# Fitting a minibinder to an acidic helical face of an Smr domain protein

How do you grip a surface where carboxylates sit right beside hydrophobic side chains? The acids need water or polar partners, while their nonpolar neighbors favor burial. That is the problem posed by this largely helical site on an Smr domain-containing protein from Candidatus Lokiarchaeota archaeon. All structures and effects described here are computed predictions, not measurements.

Target sequence: MELDIHGMTLLEAIDEIVYSLEECRTKGDNEMNIIHGFRHGKVLKDYVQSKGFIKEMKKAGFTLIRKESQNQGQSLFNIRNV

Starting 85-residue minibinder: SKEQIAKGEELADYLREKREQGDVSLELMKDALAQMRAIFPDVDDPHLRAFLRRMEAKTSYSGRDLYLALAVVSRHIQKLKKAAA

This is the structural model for those sequences.
């Protein structure tokens, strides 16, 4: 699944990511690509790539493993424990 | 409507505060689910209807349930904002 969070506040992004991860669970999709940008989305990029994000998603019931992305404006994750 | 948006945002702010505090209780979740039904009475939305039925059937709640409830509230606020634009 692909989710574009550029232009969102951090709080909006967290909620949208959680909603989309639950959609992935329902559909059996085990991959999430988060589009955040890197020059104008630095706050969102830094959060999504942080250990804090991984911990917060685990509190929401999702275990994420970051995958290599070829685009600095995107972060790719596998969703485990579905 | 703007009233639904305002009420939804108040509920979202409240749930975010409780999420930050780690404060999840049976009373909190039952109240939140009841407010969601009052604010978003769209029985034709199968995702909202299925979510509410699933959550109301539970006898205990966890922090995951609070995250999911907040995510659902936030999504429906955004839907209402788009419809108003």
């Amino acid at each position: 699944m692909e989710l574009d969070i550029h232009g969102m506040t951090l709080l909006e992004a967290i909620d949208e990511i959680v909603y989309s991860l639950e959609e992935c669970r329902t559909k059996g999709d085990n991959e999430m690509n988060i589009i955040h940008g890197f020059r104008h989305g630095k706050v969102l990029k830094d959060y999504v790539q942080s250990k804090g994000f991984i911990k917060e998603m685990k509190k929401a019931g999702f275990t994420l493993i970051r995958k290599e992305s070829q685009n600095q404006g995107q972060s790719l994750f596998n969703i485990r424990n579905v | 409507s703007k009233e639904q948006i305002a009420k939804g945002e108040e509920l979202a702010d409240y749930l975010r505060e409780k999420r930050e505090q780690g404060d999840v209780s049976l009373e909190l979740m039952k109240d939140a689910l009841a407010q969601m039904r009052a604010i978003f009475p769209d029985v034709d939305d199968p995702h909202l209807r299925a979510f509410l039925r699933r959550m109301e059937a539970k006898t205990s709640y966890s922090g995951r349930d609070l995250y999911l409830a907040l995510a659902v509230v936030s999504r429906h606020i955004q839907k209402l904002k788009k419809a108003a634009a």

Each candidate is made from, and compared with, the current lead, which is initially the starting design. Mutations are always in the binder.

## The arginines of helix 1

The first candidate carries R16Y. Binder R16, on helix 1, forms a salt bridge with target D15. The mutation is predicted to diminish binding sharply, and the complex can no longer be modelled reliably. Tyrosine can donate a hydrogen bond but has no positive charge, so it is probably a poor substitute beside a carboxylate.

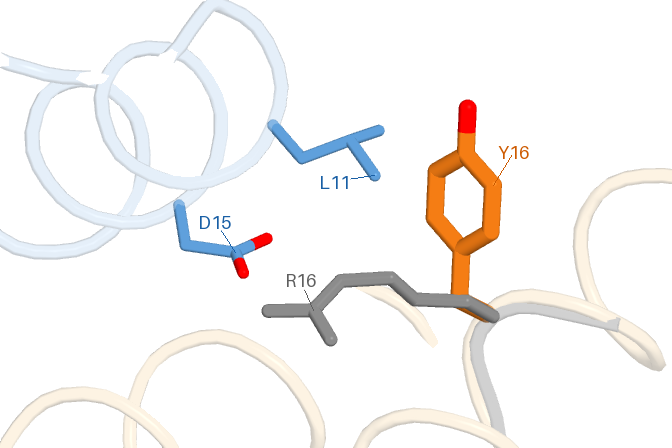
R16Y overlaid on the lead's pose near target L11 and D15, with the old side chain in gray, the new one in orange and target residues in blue. Throughout, dashed lines are the polar contacts of just the one model drawn; the description keeps to bonds found in a majority of the models.

Next come R16M, Y67H and L70V. Besides the R16 salt bridge, these involve helix 4, where Y67 lies against target V18, E56, K59 and A60 and hydrogen-bonds to E56, and L70 grazes D15. Predicted affinity is far lower, with no dependable binding mode. Losing a charge while shrinking a well-connected aromatic could explain it, though the three effects cannot be separated.

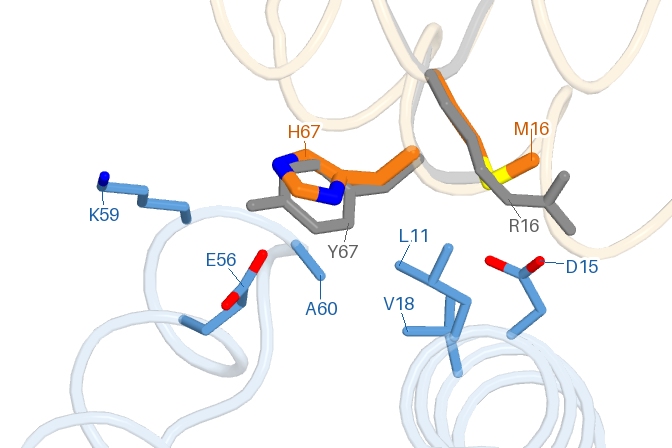
Y67H and R16M overlaid on the lead's pose, with target L11, D15, V18, E56, K59 and A60.

R19A and Q78N follow. Binder R19 also pairs with target D15, while Q78 on helix 4 only brushes target E12. This candidate is expected to be a much weaker binder, and its placement is uncertain. The missing salt bridge is the likelier cause, but neither mutation is tested alone.

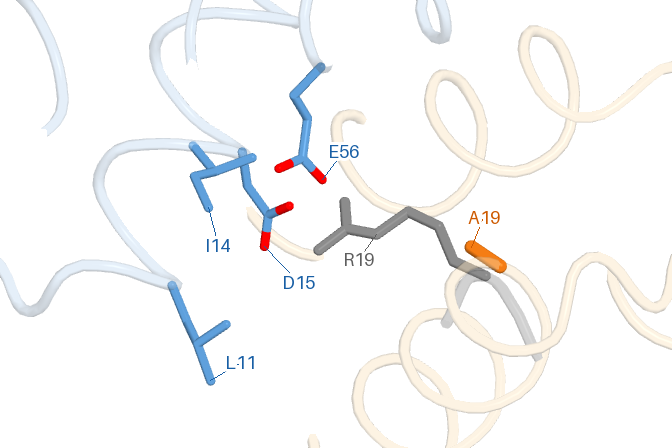
R19A overlaid on the lead's pose, with target L11, I14, D15 and E56.

## Helices 3 and 4 along the acidic face

Another candidate combines H47K, G63T and R75H. H47 on helix 3 just reaches target Y19, and G63 on helix 4 just reaches K59. R75, further along helix 4, forms a salt bridge with target E16 and rests against Y19. The combination is predicted to boost binding and becomes the current lead.

K47 now forms a salt bridge with target E23, H75 hydrogen-bonds to E16 while staying against Y19, and T63 remains marginal. Engaging another acid may help, and threonine may stiffen the backbone relative to glycine, but the credit belongs to the set.

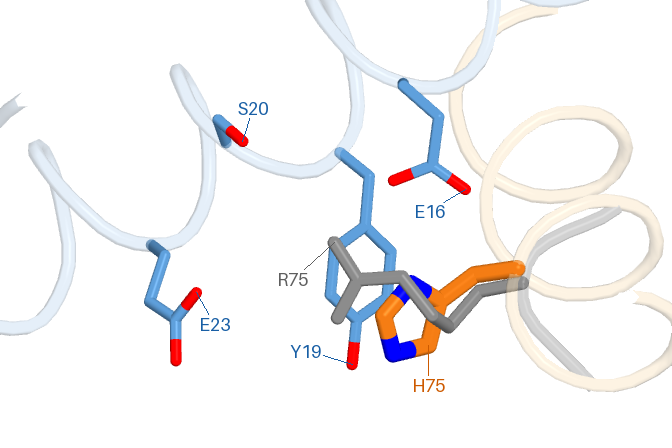
R75H with target E16, Y19, S20 and E23.

R16F, R64L and A71S are then tried together. In this lead, R16 touches target L11 as well as pairing with D15. On helix 4, R64 pairs with target E22 and lies against A60 and G61, close to the like-charged R25, while A71 nestles against V18 and Y19. The mutations are expected to reduce affinity greatly, and no trustworthy complex emerges. Removing R16 may be enough to explain that, leaving the other two hard to judge.

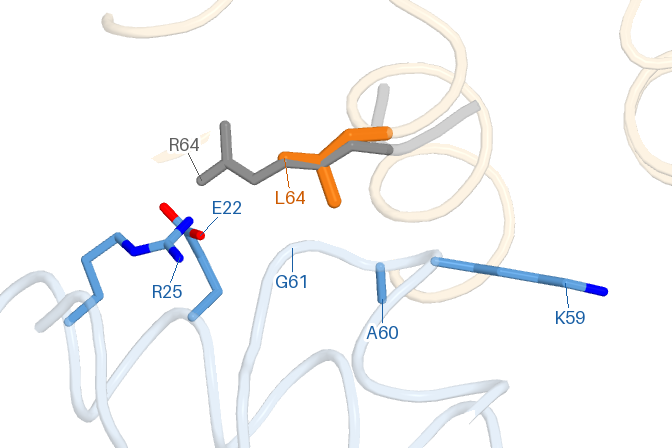
R64L with target E22, R25, K59, A60 and G61.

F51H changes a helix 3 residue that has no consistent contact with the target. Predicted affinity is essentially unchanged, so the lead stays. The histidine skims target Y19 and E22, while the salt bridge from binder R64 to E22 disappears. Either the changes offset each other or neither matters much here.

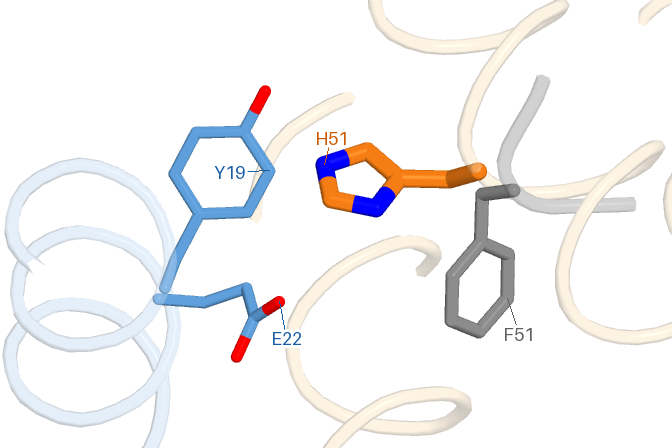
F51H with target Y19 and E22.

## Around target D15 and the V18–A60 patch

R19I with Y67L replaces both a salt-bridge partner of target D15 and the tyrosine spanning V18, E56, K59 and A60. This candidate is predicted to bind more weakly. I19 makes no lasting contact, and L67 keeps only K59 and A60. The contact of binder R16 with L11 and the R64 bridge to E22 also go. Aliphatic side chains apparently cannot reproduce the reach and polar bonding of the original pair.

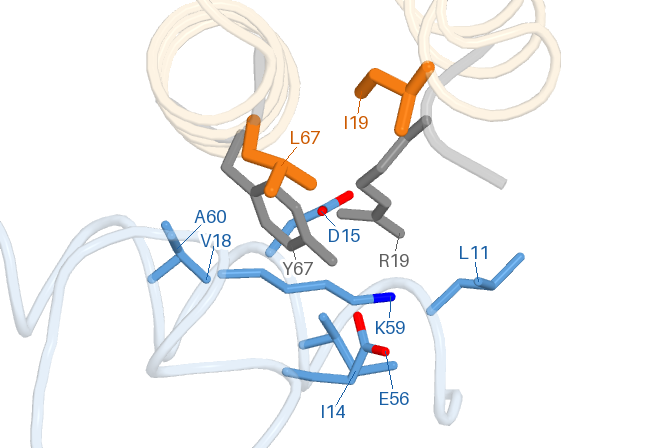
Y67L and R19I with target L11, I14, D15, V18, E56, K59 and A60.

Y67N alters only the tyrosine, with its broad contact and hydrogen bond to target E56. Predicted affinity is much lower, and the model cannot place the binder with any certainty. Asparagine can hydrogen-bond, but is probably too short and polar to cover V18 and A60. This single mutation shows that the position matters in its own right.

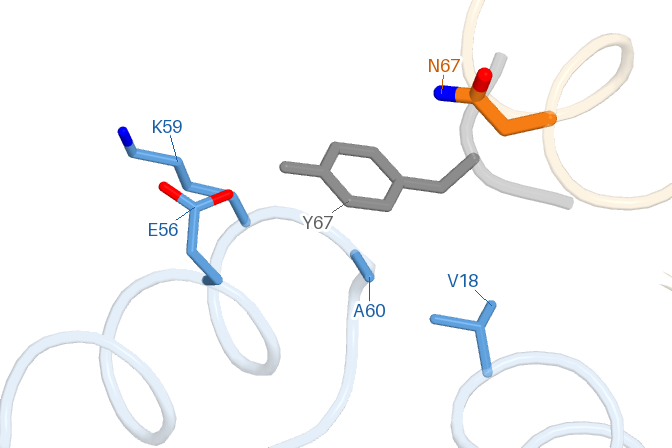
Y67N with target V18, E56, K59 and A60.

R16V and R19P replace both arginines that pair with target D15, including the one touching L11. A far weaker binder is expected, with no well-defined docking. Neither replacement complements the acid, and proline may also distort helix 1.

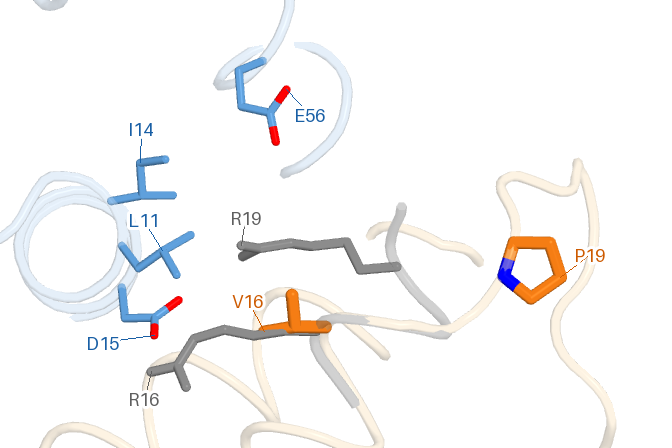
R16V and R19P overlaid on the lead's pose, with target L11, I14, D15 and E56.

A12L sits about a turn before R16 on helix 1, where the alanine makes no regular target contact. It is expected to enhance affinity and is carried into the current lead. The leucine only grazes target D15, which hardly explains the gain. It might fill space beside the salt bridges or steady the helix.

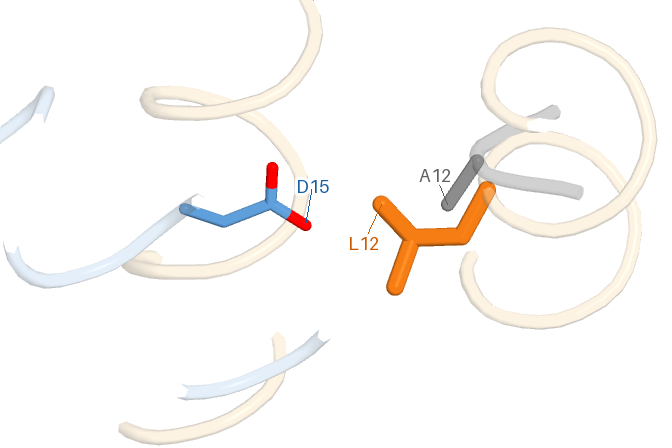
A12L with target D15.

R64M and Y67E come next. R64 pairs with target E22 and lies on A60 and G61, and Y67 covers the neighboring patch while bonding to E56. The pair is predicted to diminish binding severely, leaving the binding mode unresolved. Glutamate would bring negative charge toward E56 and give up the ring, a plausible cause, although R64M may contribute.

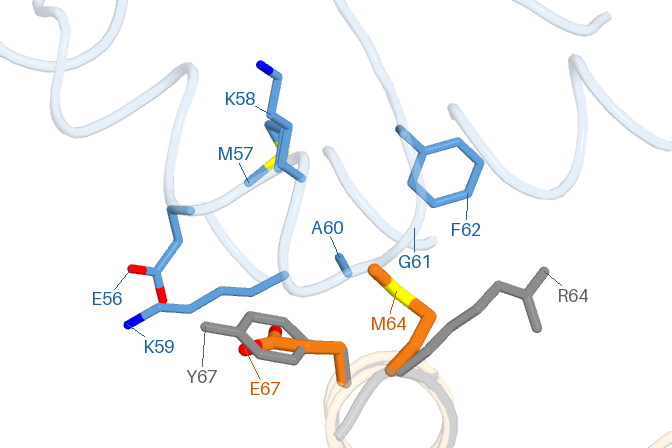
R64M and Y67E overlaid on the lead's pose, with the target stretch from E56 to F62.

## Helices 3 and 4 near target Y19 and E22

L68A trims a helix 4 leucine that leans on target E22. Predicted affinity is about the same, and the mutation is not kept. Alanine retains only a faint contact, suggesting that leucine's bulk earns little against this charged side chain.

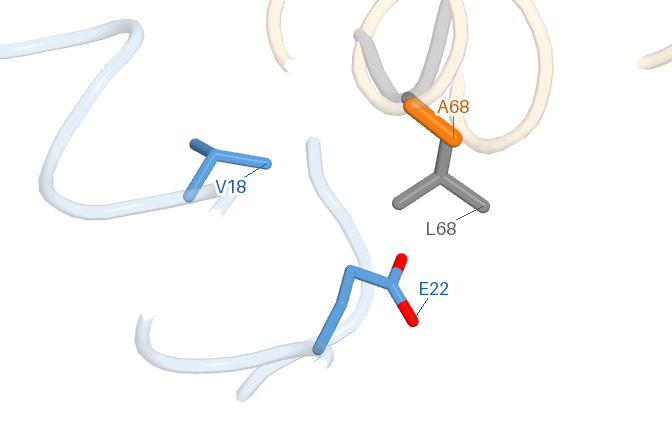
L68A with target V18 and E22.

R53E reverses a charge on helix 3 at a position with no persistent target contact. No appreciable change in binding is predicted, and the lead stands. The glutamate also stays clear of the target, so it is presumably too distant for the acidic face to matter.

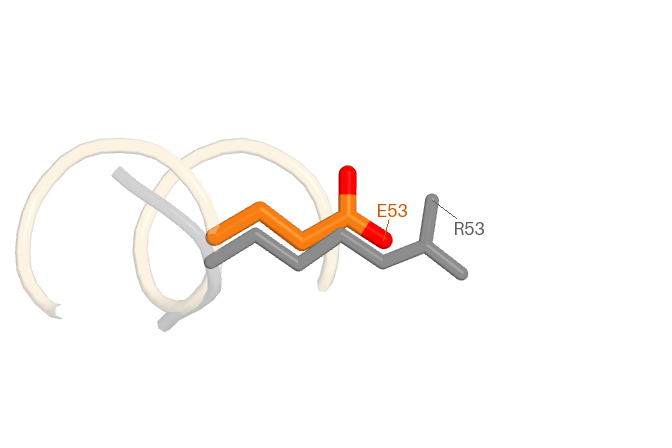
R53E, with no target residue close enough to be drawn.

L48V is paired with F51H, both on helix 3, where neither original residue reliably reaches the target. This candidate is predicted to bind more tightly and takes over as the current lead. H51 now sits against target Y19, which V48 touches lightly.

F51H alone made no real difference in an earlier lead, so the smaller residue at 48 may let the histidine settle onto the ring. However, L48V is never tested alone, and the lead has also gained A12L since then.

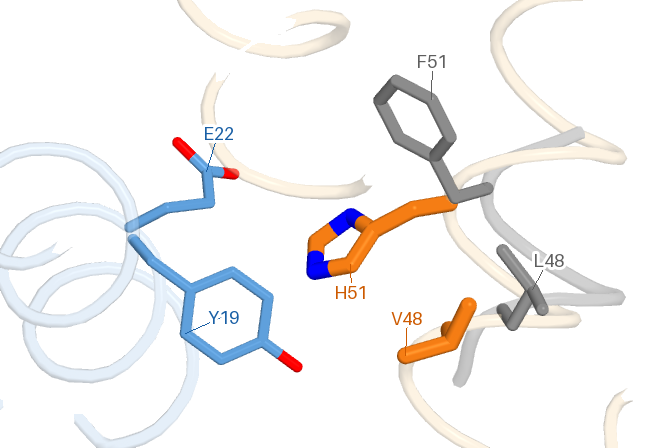
F51H and L48V with target Y19 and E22.

L68S, A71S and V72T put hydroxyls along helix 4, where L68 meets target E22, A71 meets V18 and Y19, and V72 meets Y19. They are expected to reduce affinity. S68 gains a hydrogen bond to E22, and S71 adds D15 to its contacts, but T72 largely loses Y19. The new contacts may not repay the cost of burying polar groups, and all three replacements are less favorable in a helix.

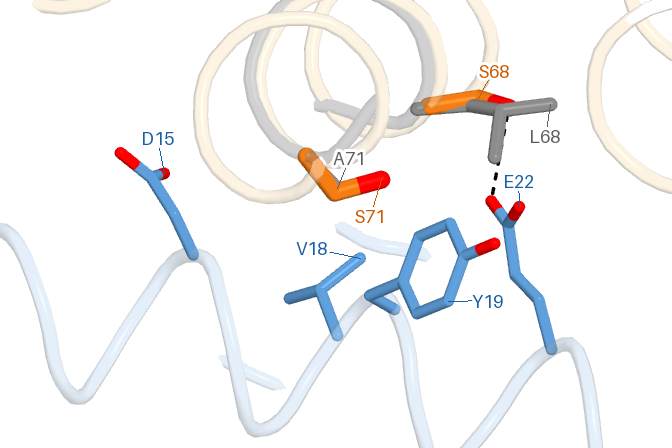
A71S and L68S with target D15, V18, Y19 and E22.

## The borders of the contact surface

L70W enlarges a helix 4 residue that only skims target D15. Predicted affinity is far lower. Tryptophan touches D15 just as lightly, and binder A71 gains contact with that acid, so the contacts offer no clear explanation. The bulky ring may disturb the binder's own packing.

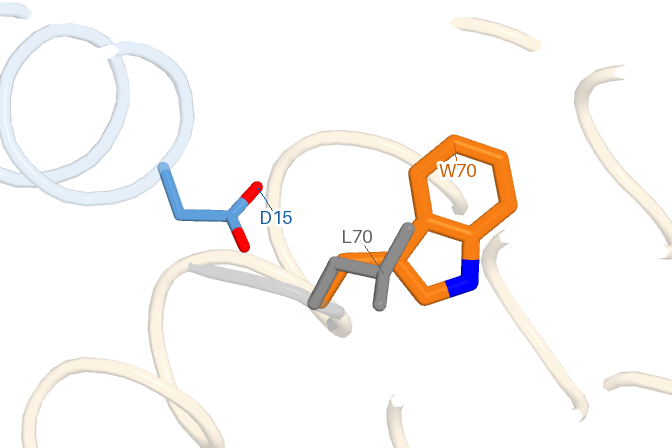
L70W with target D15.

The next candidate carries R16K, K47E and V48T. R16 contacts target L11 and D15, K47 pairs with E23 near the like-charged K27, and V48 brushes Y19. It is expected to be a much weaker binder.

K16 only grazes L11 and D15, E47 loses the E23 bridge and scarcely reaches K27, and T48 hydrogen-bonds to Y19. Both lost salt bridges could contribute. Lysine's failure to keep the D15 pairing suggests that arginine's reach and broad guanidinium group matter beyond charge alone.

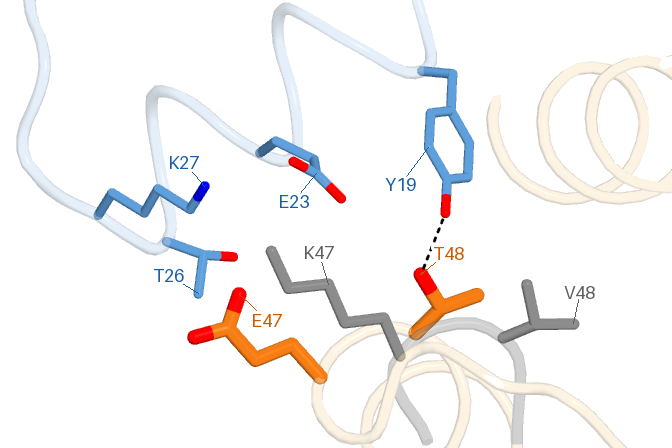
K47E and V48T with target Y19, E23, T26 and K27.

T63D changes the helix 4 residue in slight contact with target K59. It is predicted to bind more weakly. Aspartate remains just as marginal and forms no salt bridge with the lysine. The contacts do not account for the loss, though extra negative charge near an acidic target may play a part.

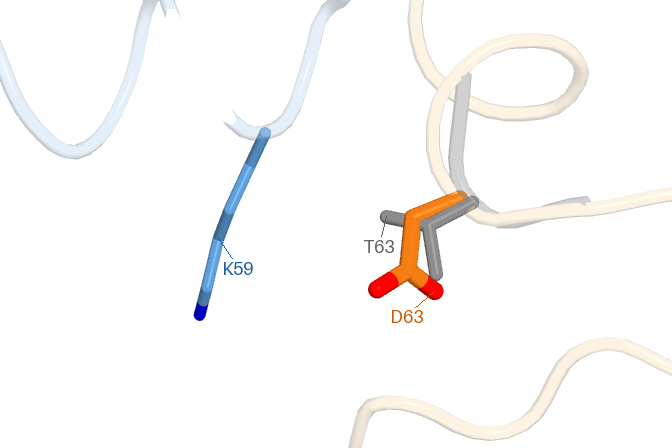
T63D with target K59.

S74E and Q78E alter helix 4 where S74 sits against target D15 and Q78 lightly touches E12 and E16. Together they are predicted to diminish binding greatly, and no reliable arrangement is found. Both carboxylates would face target acids, making repulsion likely, and glutamate may also be too large for position 74.

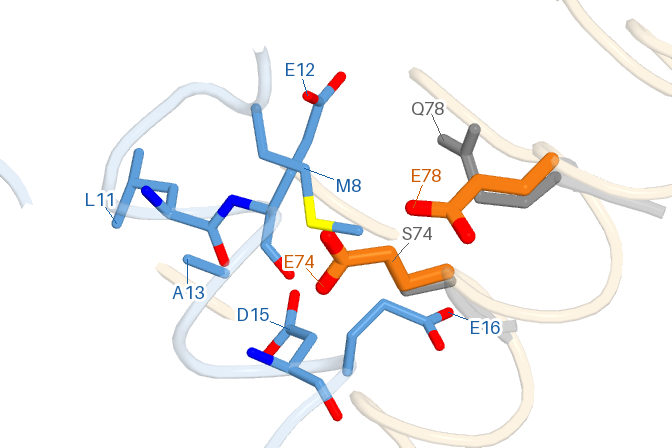
S74E and Q78E overlaid on the lead's pose, with target L11, E12, D15 and E16.

## The resulting interface

The best design overall is the lead established by L48V and F51H, which also carries H47K, G63T, R75H and A12L. Its predicted affinity is far higher than that of the starting design, and its interface is modelled with confidence.

Final sequence: SKEQIAKGEELLDYLREKREQGDVSLELMKDALAQMRAIFPDVDDPKVRAHLRRMEAKTSYSTRDLYLALAVVSHHIQKLKKAAA

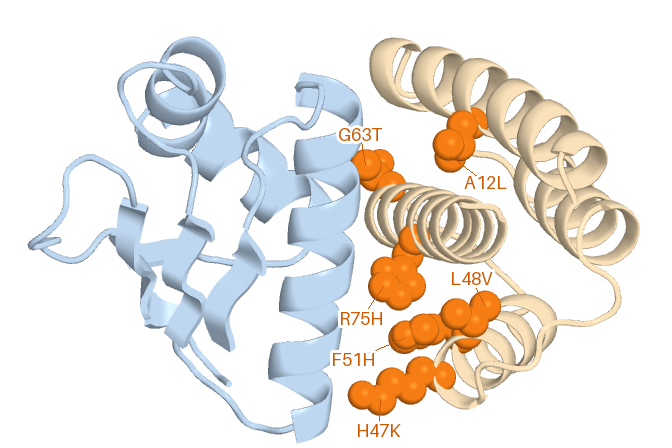
The whole final complex, with the target in pale blue, the binder in pale orange and side chains that differ from the start as orange spheres.

## What this target wants from a binder

The predictions favor arginine at binder position 16, paired with target D15, and tyrosine at 67, covering V18, K59 and A60 while hydrogen-bonding to E56. Single mutations support both choices. R19 and K47 are also favored as partners for target D15 and E23, although they were only changed alongside other residues.

Around target Y19, the favored arrangement has compact nonpolar side chains at binder positions 48, 71 and 72, and histidines at 51 and 75, the latter also bonding to target E16. Leucine is preferred to alanine at 12. The best design also keeps R64 against target A60 and G61 and a small serine at 74 against D15, while positions 53 and 68 tolerate the single changes tried.

The predictions argue against removing the helix 1 arginines, shrinking Y67, placing tryptophan at 70 or aspartate at 63, and lining the nonpolar face of helix 4 with hydroxyls. They also disfavor new carboxylates that point at the target's own acids.